Designing a minibinder against a bacterial capsular biosynthesis protein

The starting design is a 69-residue minibinder that lays its first two helices against its target, a bacterial capsular biosynthesis protein.

Starting binder: SDFYYSTVYAALASFAYKIKKQKNDPDVPEKDIISEKQAKKFKKFLRNLLKEVDDEDLRKFIIYVLNLQ

Target: MKENYANYIYVDLDGTLCPLKGQGERYEDLPANEEVIRRLLVARKQGYQIVIHTARNMRTYQGELSRINIETAPCILEWLKKRNVPFDGLLVGKPWPGPRGYYVDDRTVRPDEFVRLDEEGIRTLLMGPEAGGI

Modelled complex:
Amino acid sequence: MKENYANYIYVDLDGTLCPLKGQGERYEDLPANEEVIRRLLVARKQGYQIVIHTARNMRTYQGELSRINIETAPCILEWLKKRNVPFDGLLVGKPWPGPRGYYVDDRTVRPDEFVRLDEEGIRTLLMGPEAGGI
Amino acid sequence: SDFYYSTVYAALASFAYKIKKQKNDPDVPEKDIISEKQAKKFKKFLRNLLKEVDDEDLRKFIIYVLNLQ
């Protein structure tokens, strides 16, 4: 049996859809990254499901998902609506890699690459230079 | 999408559990107590969410949680 799998874009929140929060700032007041939003709207029209995947407050609450669920997720959902961010899902509880950590993944682009490249450009980037560039 | 509803269900379940536990268990540490202010904020979120949700099971769960102390 062949299933028709949905295609997803998992998009980060802090440092991607909004800036990193500074001292004295509140999450609810953060501006949205309009260039990322524009690109997400394009991707959604292309058939992608947009899922926000975030480590927000995982350090603060020491990975305690119940507090993330009650305090962080509602705040995020309200902010997403306030800023008209296109999304089909929210996934909290992304592991926080620590102050000097990072993620290694073959299916990842930087926010500036996402904004700059179209679908073909992203495919070329992820599949390697043999397809040519821009 | 499934990720949106599962996150909302997790939030509802987490809140209901903590509220019931603190009501029925005198030994819950103060740091684990949902304050009146926090509960009010979460319930405001739920009332706004209820305006947008069509799923009858989810609507019933939201209403149930709204009626907890």

Binder helix 1 runs from the target's strands, around Y8, V51 and L90, to a helical surface around N69 and I70. Helix 2 covers target I70, P74, L77, E78 and K81. All structures and binding outcomes here come from computation, not measurement. Each candidate adds mutations to the working design, the best binder so far.

1. Would F3->L and A11->M help or hurt the interaction? In binder helix 1, F3 rests on target Y8, Y10, V51, G89 and L91, while A11 meets only target N69. They are predicted to help, and both enter the working design. L3 lies against target Y8, Q49 and D88, and M11 reaches beyond N69 to target A73, P74 and L77. Methionine plausibly fills a nonpolar patch that alanine cannot reach, though either mutation could contribute.

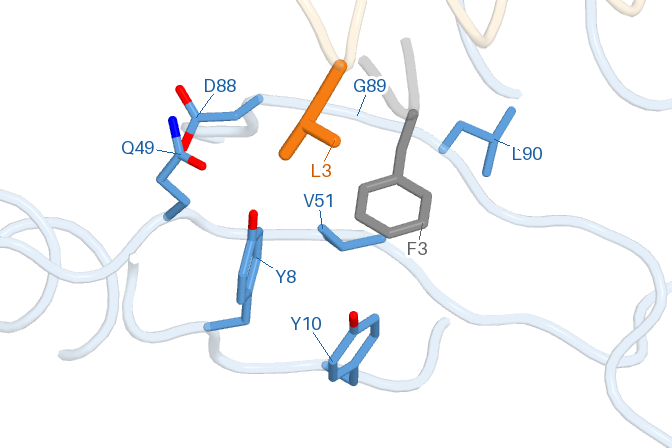
F3->L near target Y8, Y10, Q49 and D88, with the old side chain gray, the new one orange and target residues blue. Here and below, any dashes link polar atoms that lie close in one sampled model; some don't hold up in repeat predictions, and the text doesn't count them.

2. Is binding impaired by T7->I and F45->V? Binder T7, in helix 1, hydrogen-bonds to the backbone of target L90, and F45, in helix 2, covers target P74, L77 and E78. No, predicted binding is preserved, and the working design stays. I7 trades the hydrogen bond for contact with target A73 and V92, while V45 loses target L77. New packing may offset the losses.

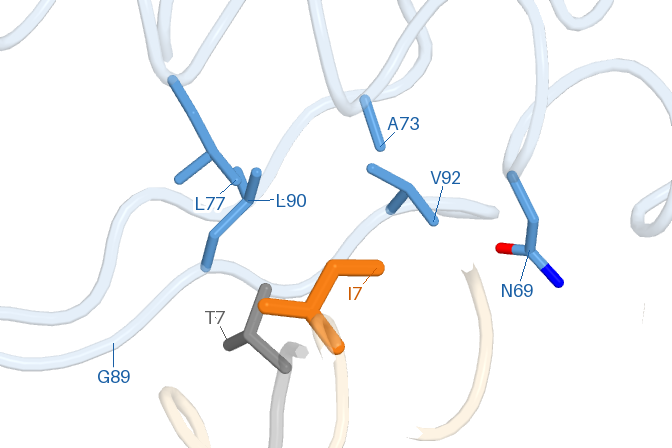
T7->I beside target A73, L90 and V92.

3. Is there any binding benefit from Q38->V and L66->I? Binder Q38, in helix 2, hydrogen-bonds to target R67 and E71, while L66, in helix 3, has no lasting target contact. Yes, a predicted benefit, and both are kept. V38 leans on target E71 without those bonds, and I66 stays off the interface. The bonds seem dispensable, but the contacts do not explain the gain.

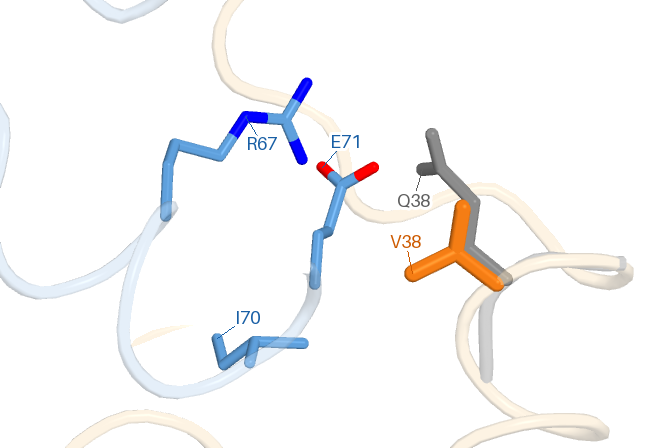
Q38->V beside target R67, I70 and E71.

4. Do M11->A and I19->M, both in helix 1, strengthen or weaken the complex? Binder M11 spans target N69, A73, P74 and L77, whereas I19 has no regular partner there. They weaken the modelled complex and are dropped. A11 retains only target N69, and M19 gains nothing. Uncovering the nonpolar patch is the likely cost, in agreement with candidate 1.

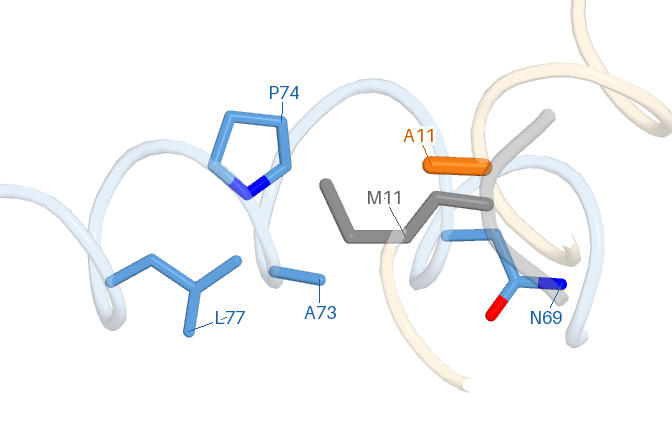
M11->A beside target N69, A73, P74 and L77.

5. How do M11->I and E30->P change affinity? Binder M11 covers that same patch, and loop residue E30 lies outside the interface. They probably leave it unchanged, by prediction, and neither is kept. I11 touches target N69 and A73 but misses P74 and L77, while P30 remains uninvolved. A medium-sized hydrophobic side chain may be enough at position 11.

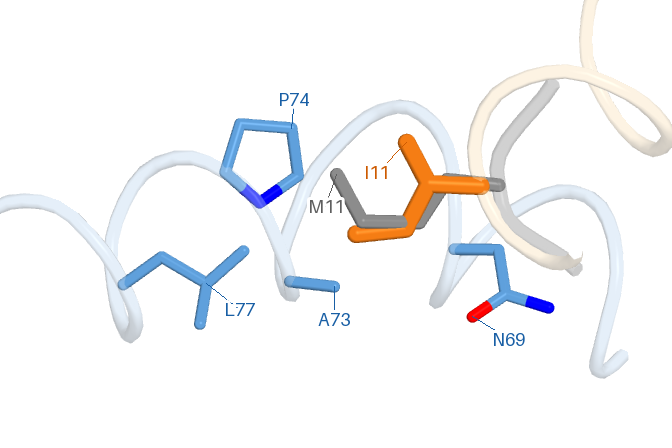
M11->I facing target N69, A73, P74 and L77.

6. How would binding shift if the binder took on I34->V and F45->W? Its loop residue I34 touches target R67 and I70, and its F45 covers target P74, L77 and E78. No shift is expected, so the working design stands. V34 only grazes target I70, while W45 keeps the old ring's partners and hydrogen-bonds to target E78. The two effects may cancel, or both may be small.

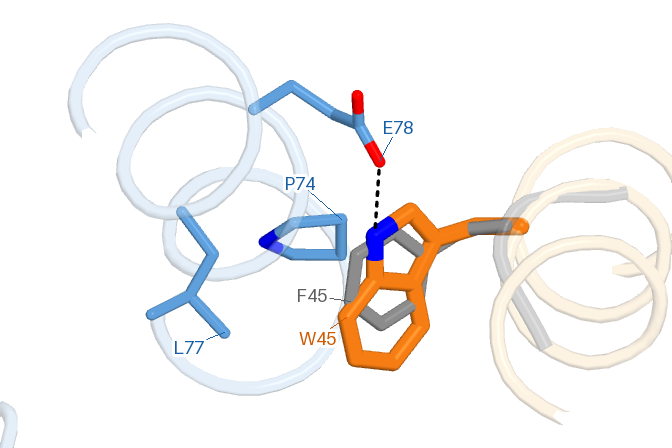
F45->W beside target P74, L77 and E78.

7. Would V8->I and S14->P, in helix 1, help or hurt? Binder V8 has no steady partner on the target, while S14 touches target S66 and I70 and hydrogen-bonds to N69. They help in the prediction, and both are carried forward. I8 brushes target L77, and P14 sits on target S66 and I70, giving up N69. Binder T7 now reaches target L77, and binder K18 hydrogen-bonds to target S66. Proline often disrupts helices, but here its compact ring may fit the surface or adjust how the helix sits. Its effect cannot be separated from that of I8.

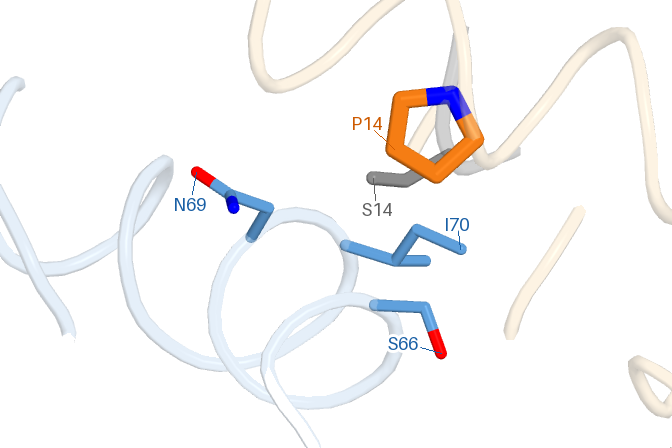
S14->P beside target S66, N69 and I70.

8. Is binding impaired by D2->E and M11->R? Binder D2, at the start of helix 1, makes no lasting contact, while M11 lies over target N69, A73, P74 and L77. Yes, predicted binding is severely impaired, and the candidate is discarded. No reliable bound arrangement emerges, so new contacts cannot be read. Forcing a charge into a largely nonpolar patch is the likeliest problem.

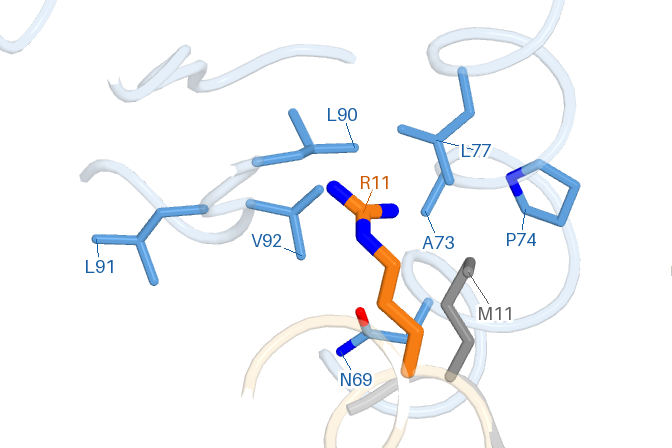
M11->R laid onto the earlier design's pose, near target N69, A73, P74 and L77.

9. Is there any binding benefit from A10->K and K20->Y in helix 1? Binder A10 only grazes target N69, and K20 is off the interface. The prediction shows no benefit and no harm, and neither is adopted. K10 skims target N69 and L91, and Y20 finds no partner. Both positions are probably too peripheral to matter much.

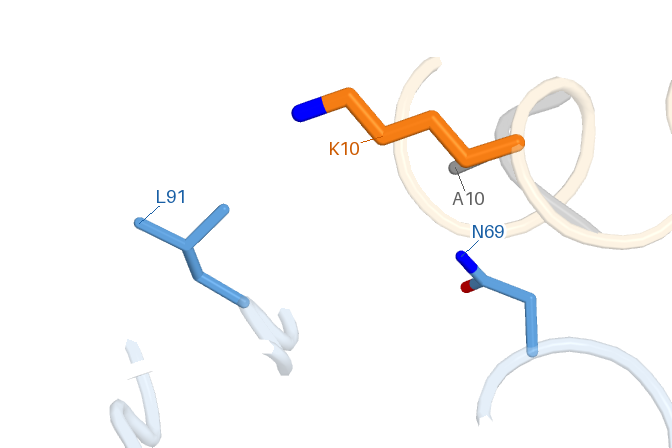
A10->K beside target N69 and L91.

10. Do Y9->R in helix 1 and N67->G in helix 3 strengthen or weaken the complex? Neither original binder residue engages the target steadily. They do neither in the model, and the working design is unchanged. R9 and G67 also stay clear of the target, which probably explains why such different chemistry is tolerated.

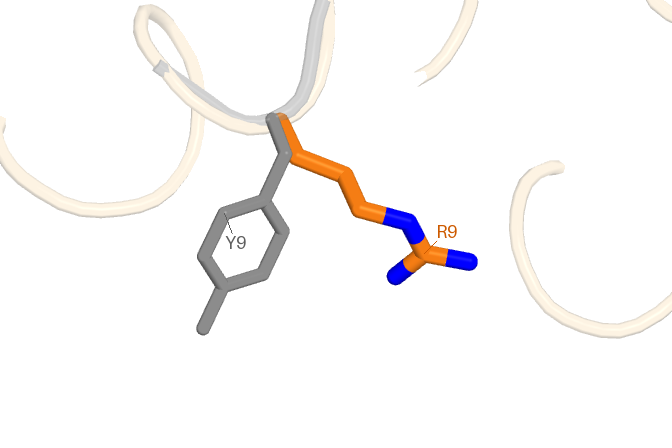
Y9->R, with no target residue close enough to be drawn.

11. How do D57->E and N67->G change affinity? Both binder residues lie in helix 3, without lasting target contacts. Computed affinity stays about level, and neither mutation is retained. The replacements form no contacts either, suggesting that these sites contribute little directly.

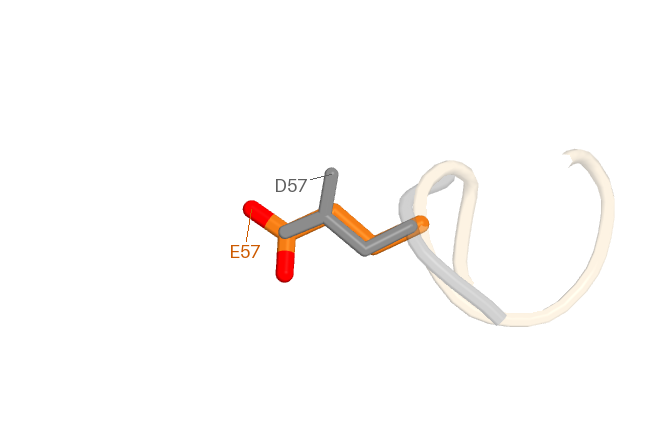
D57->E, with no target residue near enough to show.

12. How would binding shift with K18->L and F42->L? Binder K18, in helix 1, forms a salt bridge with target E64 and a hydrogen bond with S66, while F42, in helix 2, covers target I70 and P74. It is predicted to weaken sharply, so the pair is rejected. L18 loses both polar links and merely brushes target S66 and I70. L42 keeps target P74 but loses I70. Lost charge pairing, reduced packing or both could be responsible.

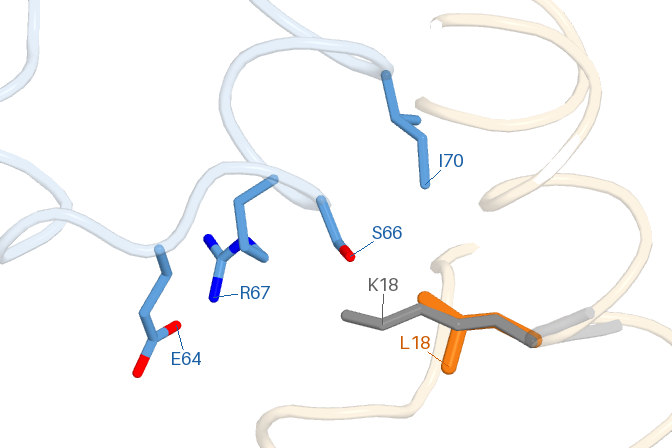
K18->L beside target E64, S66, R67 and I70.

13. Would P14->T and K41->A help or hurt? Binder P14 rests on target S66 and I70, and K41, in helix 2, lightly touches target C75. They hurt predicted binding badly and are dropped. T14 restores the hydrogen bond to target N69, and A41 has no steady contact. Farther away, binder L3 loses target Q49 and D88, and binder T7 loses target L77. Together with candidate 7, this suggests that proline seats helix 1 better than serine or threonine, although removing K41 may also matter.

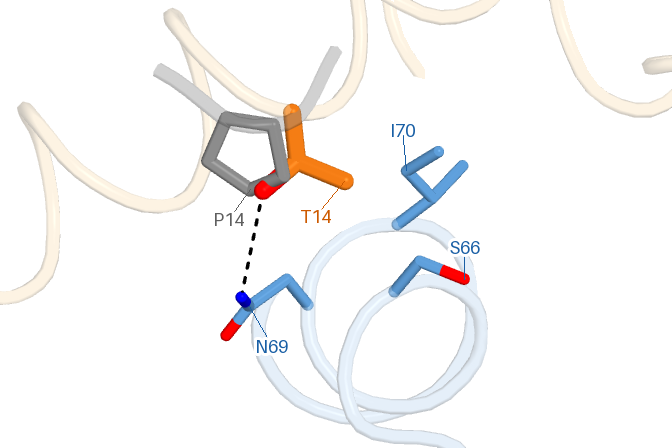
P14->T beside target S66, N69 and I70.

14. Is binding impaired by I34->V and F45->W in the present working design? Binder I34 now only grazes target I70, while F45 still covers target P74, L77 and E78. No, modelled binding is preserved, and the working design again stays. V34 keeps the faint contact, and W45 adds its hydrogen bond to target E78. With little to lose at position 34, that extra bond appears to be worth little.

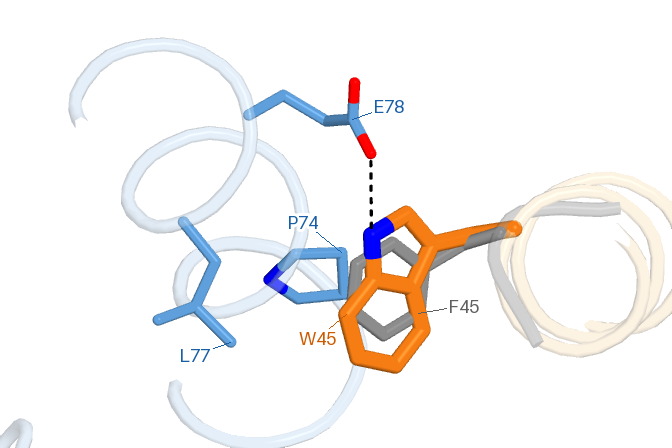
F45->W facing target P74, L77 and E78.

15. Is there any binding benefit from V38->K and F42->Y? In binder helix 2, V38 touches target E71, and F42 lies on target I70 and P74. None: the pair is a large predicted liability and is not kept. K38 gains a salt bridge with target E71, and Y42 keeps the old ring's partners. However, binder M11 loses target N69, and binder K18 loses its hydrogen bond to target S66. The longer lysine or the added hydroxyl may disturb the neighboring fit, or be costly to remove from water.

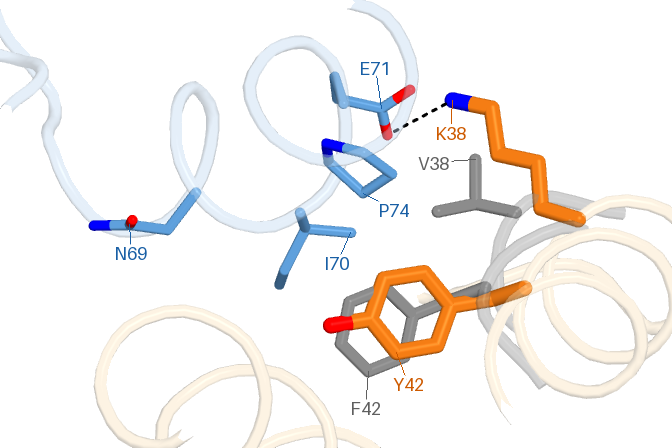
F42->Y and V38->K beside target N69, I70, E71 and P74.

16. Do T7->I and F45->R strengthen or weaken the complex? Binder T7 touches target L77 and bonds to the L90 backbone, while F45 covers target P74, L77 and E78. They are expected to weaken it greatly and are discarded. The model finds no dependable placement for the binder. Because T7->I is tolerated in candidate 2, suspicion falls on a charged arginine over nonpolar target P74 and L77, though the working design has changed since then.

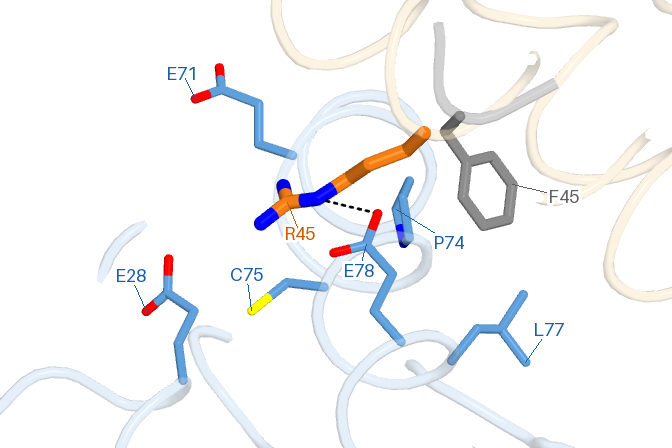
F45->R near target P74, L77 and E78.

17. How do L3->F and V38->P change affinity? Binder L3 nestles against target Y8, Q49, V51 and D88, and V38 touches target E71. They lower predicted affinity, and neither is kept. F3 gains target Y10 but loses Q49 and D88, while P38 still meets target E71. Leucine may suit the strand surface better, or proline may strain helix 2.

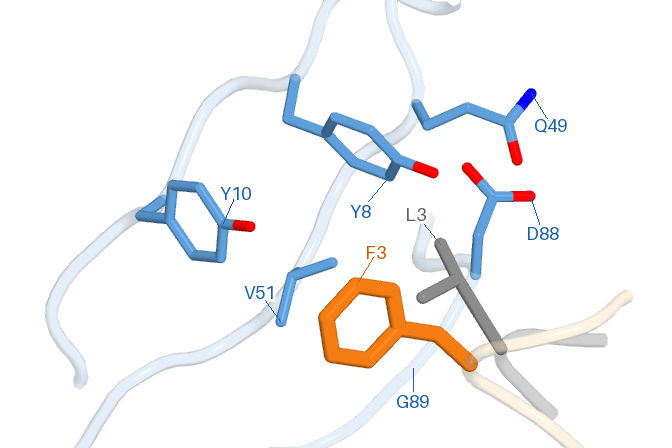
L3->F beside target Y8, Y10, Q49, V51 and D88.

The best design overall is candidate 7, which is predicted to bind far better than the start, with a confidently modelled interface. It carries F3->L, V8->I, A11->M, S14->P, Q38->V and L66->I.

Final binder: SDLYYSTIYAMLAPFAYKIKKQKNDPDVPEKDIISEKVAKKFKKFLRNLLKEVDDEDLRKFIIYVINLQ

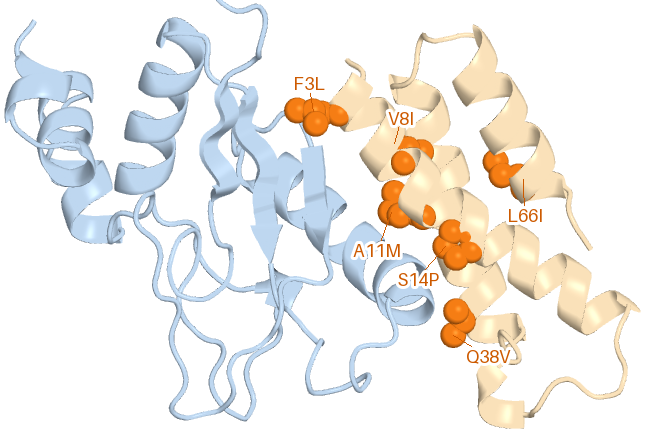
The final complex, with the target pale blue, the binder pale orange and side chains that differ from the start as orange spheres.

The predictions favor a nonpolar center with polar links at its edges, although paired mutations leave individual preferences inferred. Binder position 11 suits a hydrophobic side chain larger than alanine, such as methionine or isoleucine, facing the patch around target A73. Binder P14, F15 and F42 gather around target I70, and position 45 accepts phenylalanine, tryptophan or valine over target P74. Leucine is favored at binder position 3, against the strands, and valine at 38, beside target E71.

Around this center, the favored design pairs binder K18 with target E64 and binder E52 with target K81, while binder Y4 and T7 hydrogen-bond to the target backbone at D88 and L90. The predictions disfavor candidates that put arginine at binder position 11 or 45, shrink M11 to alanine, or replace P14, K18, V38 or F42 in the ways tried. An added hydrogen bond or salt bridge does not reliably improve predicted binding, so preserving the fit appears to matter more.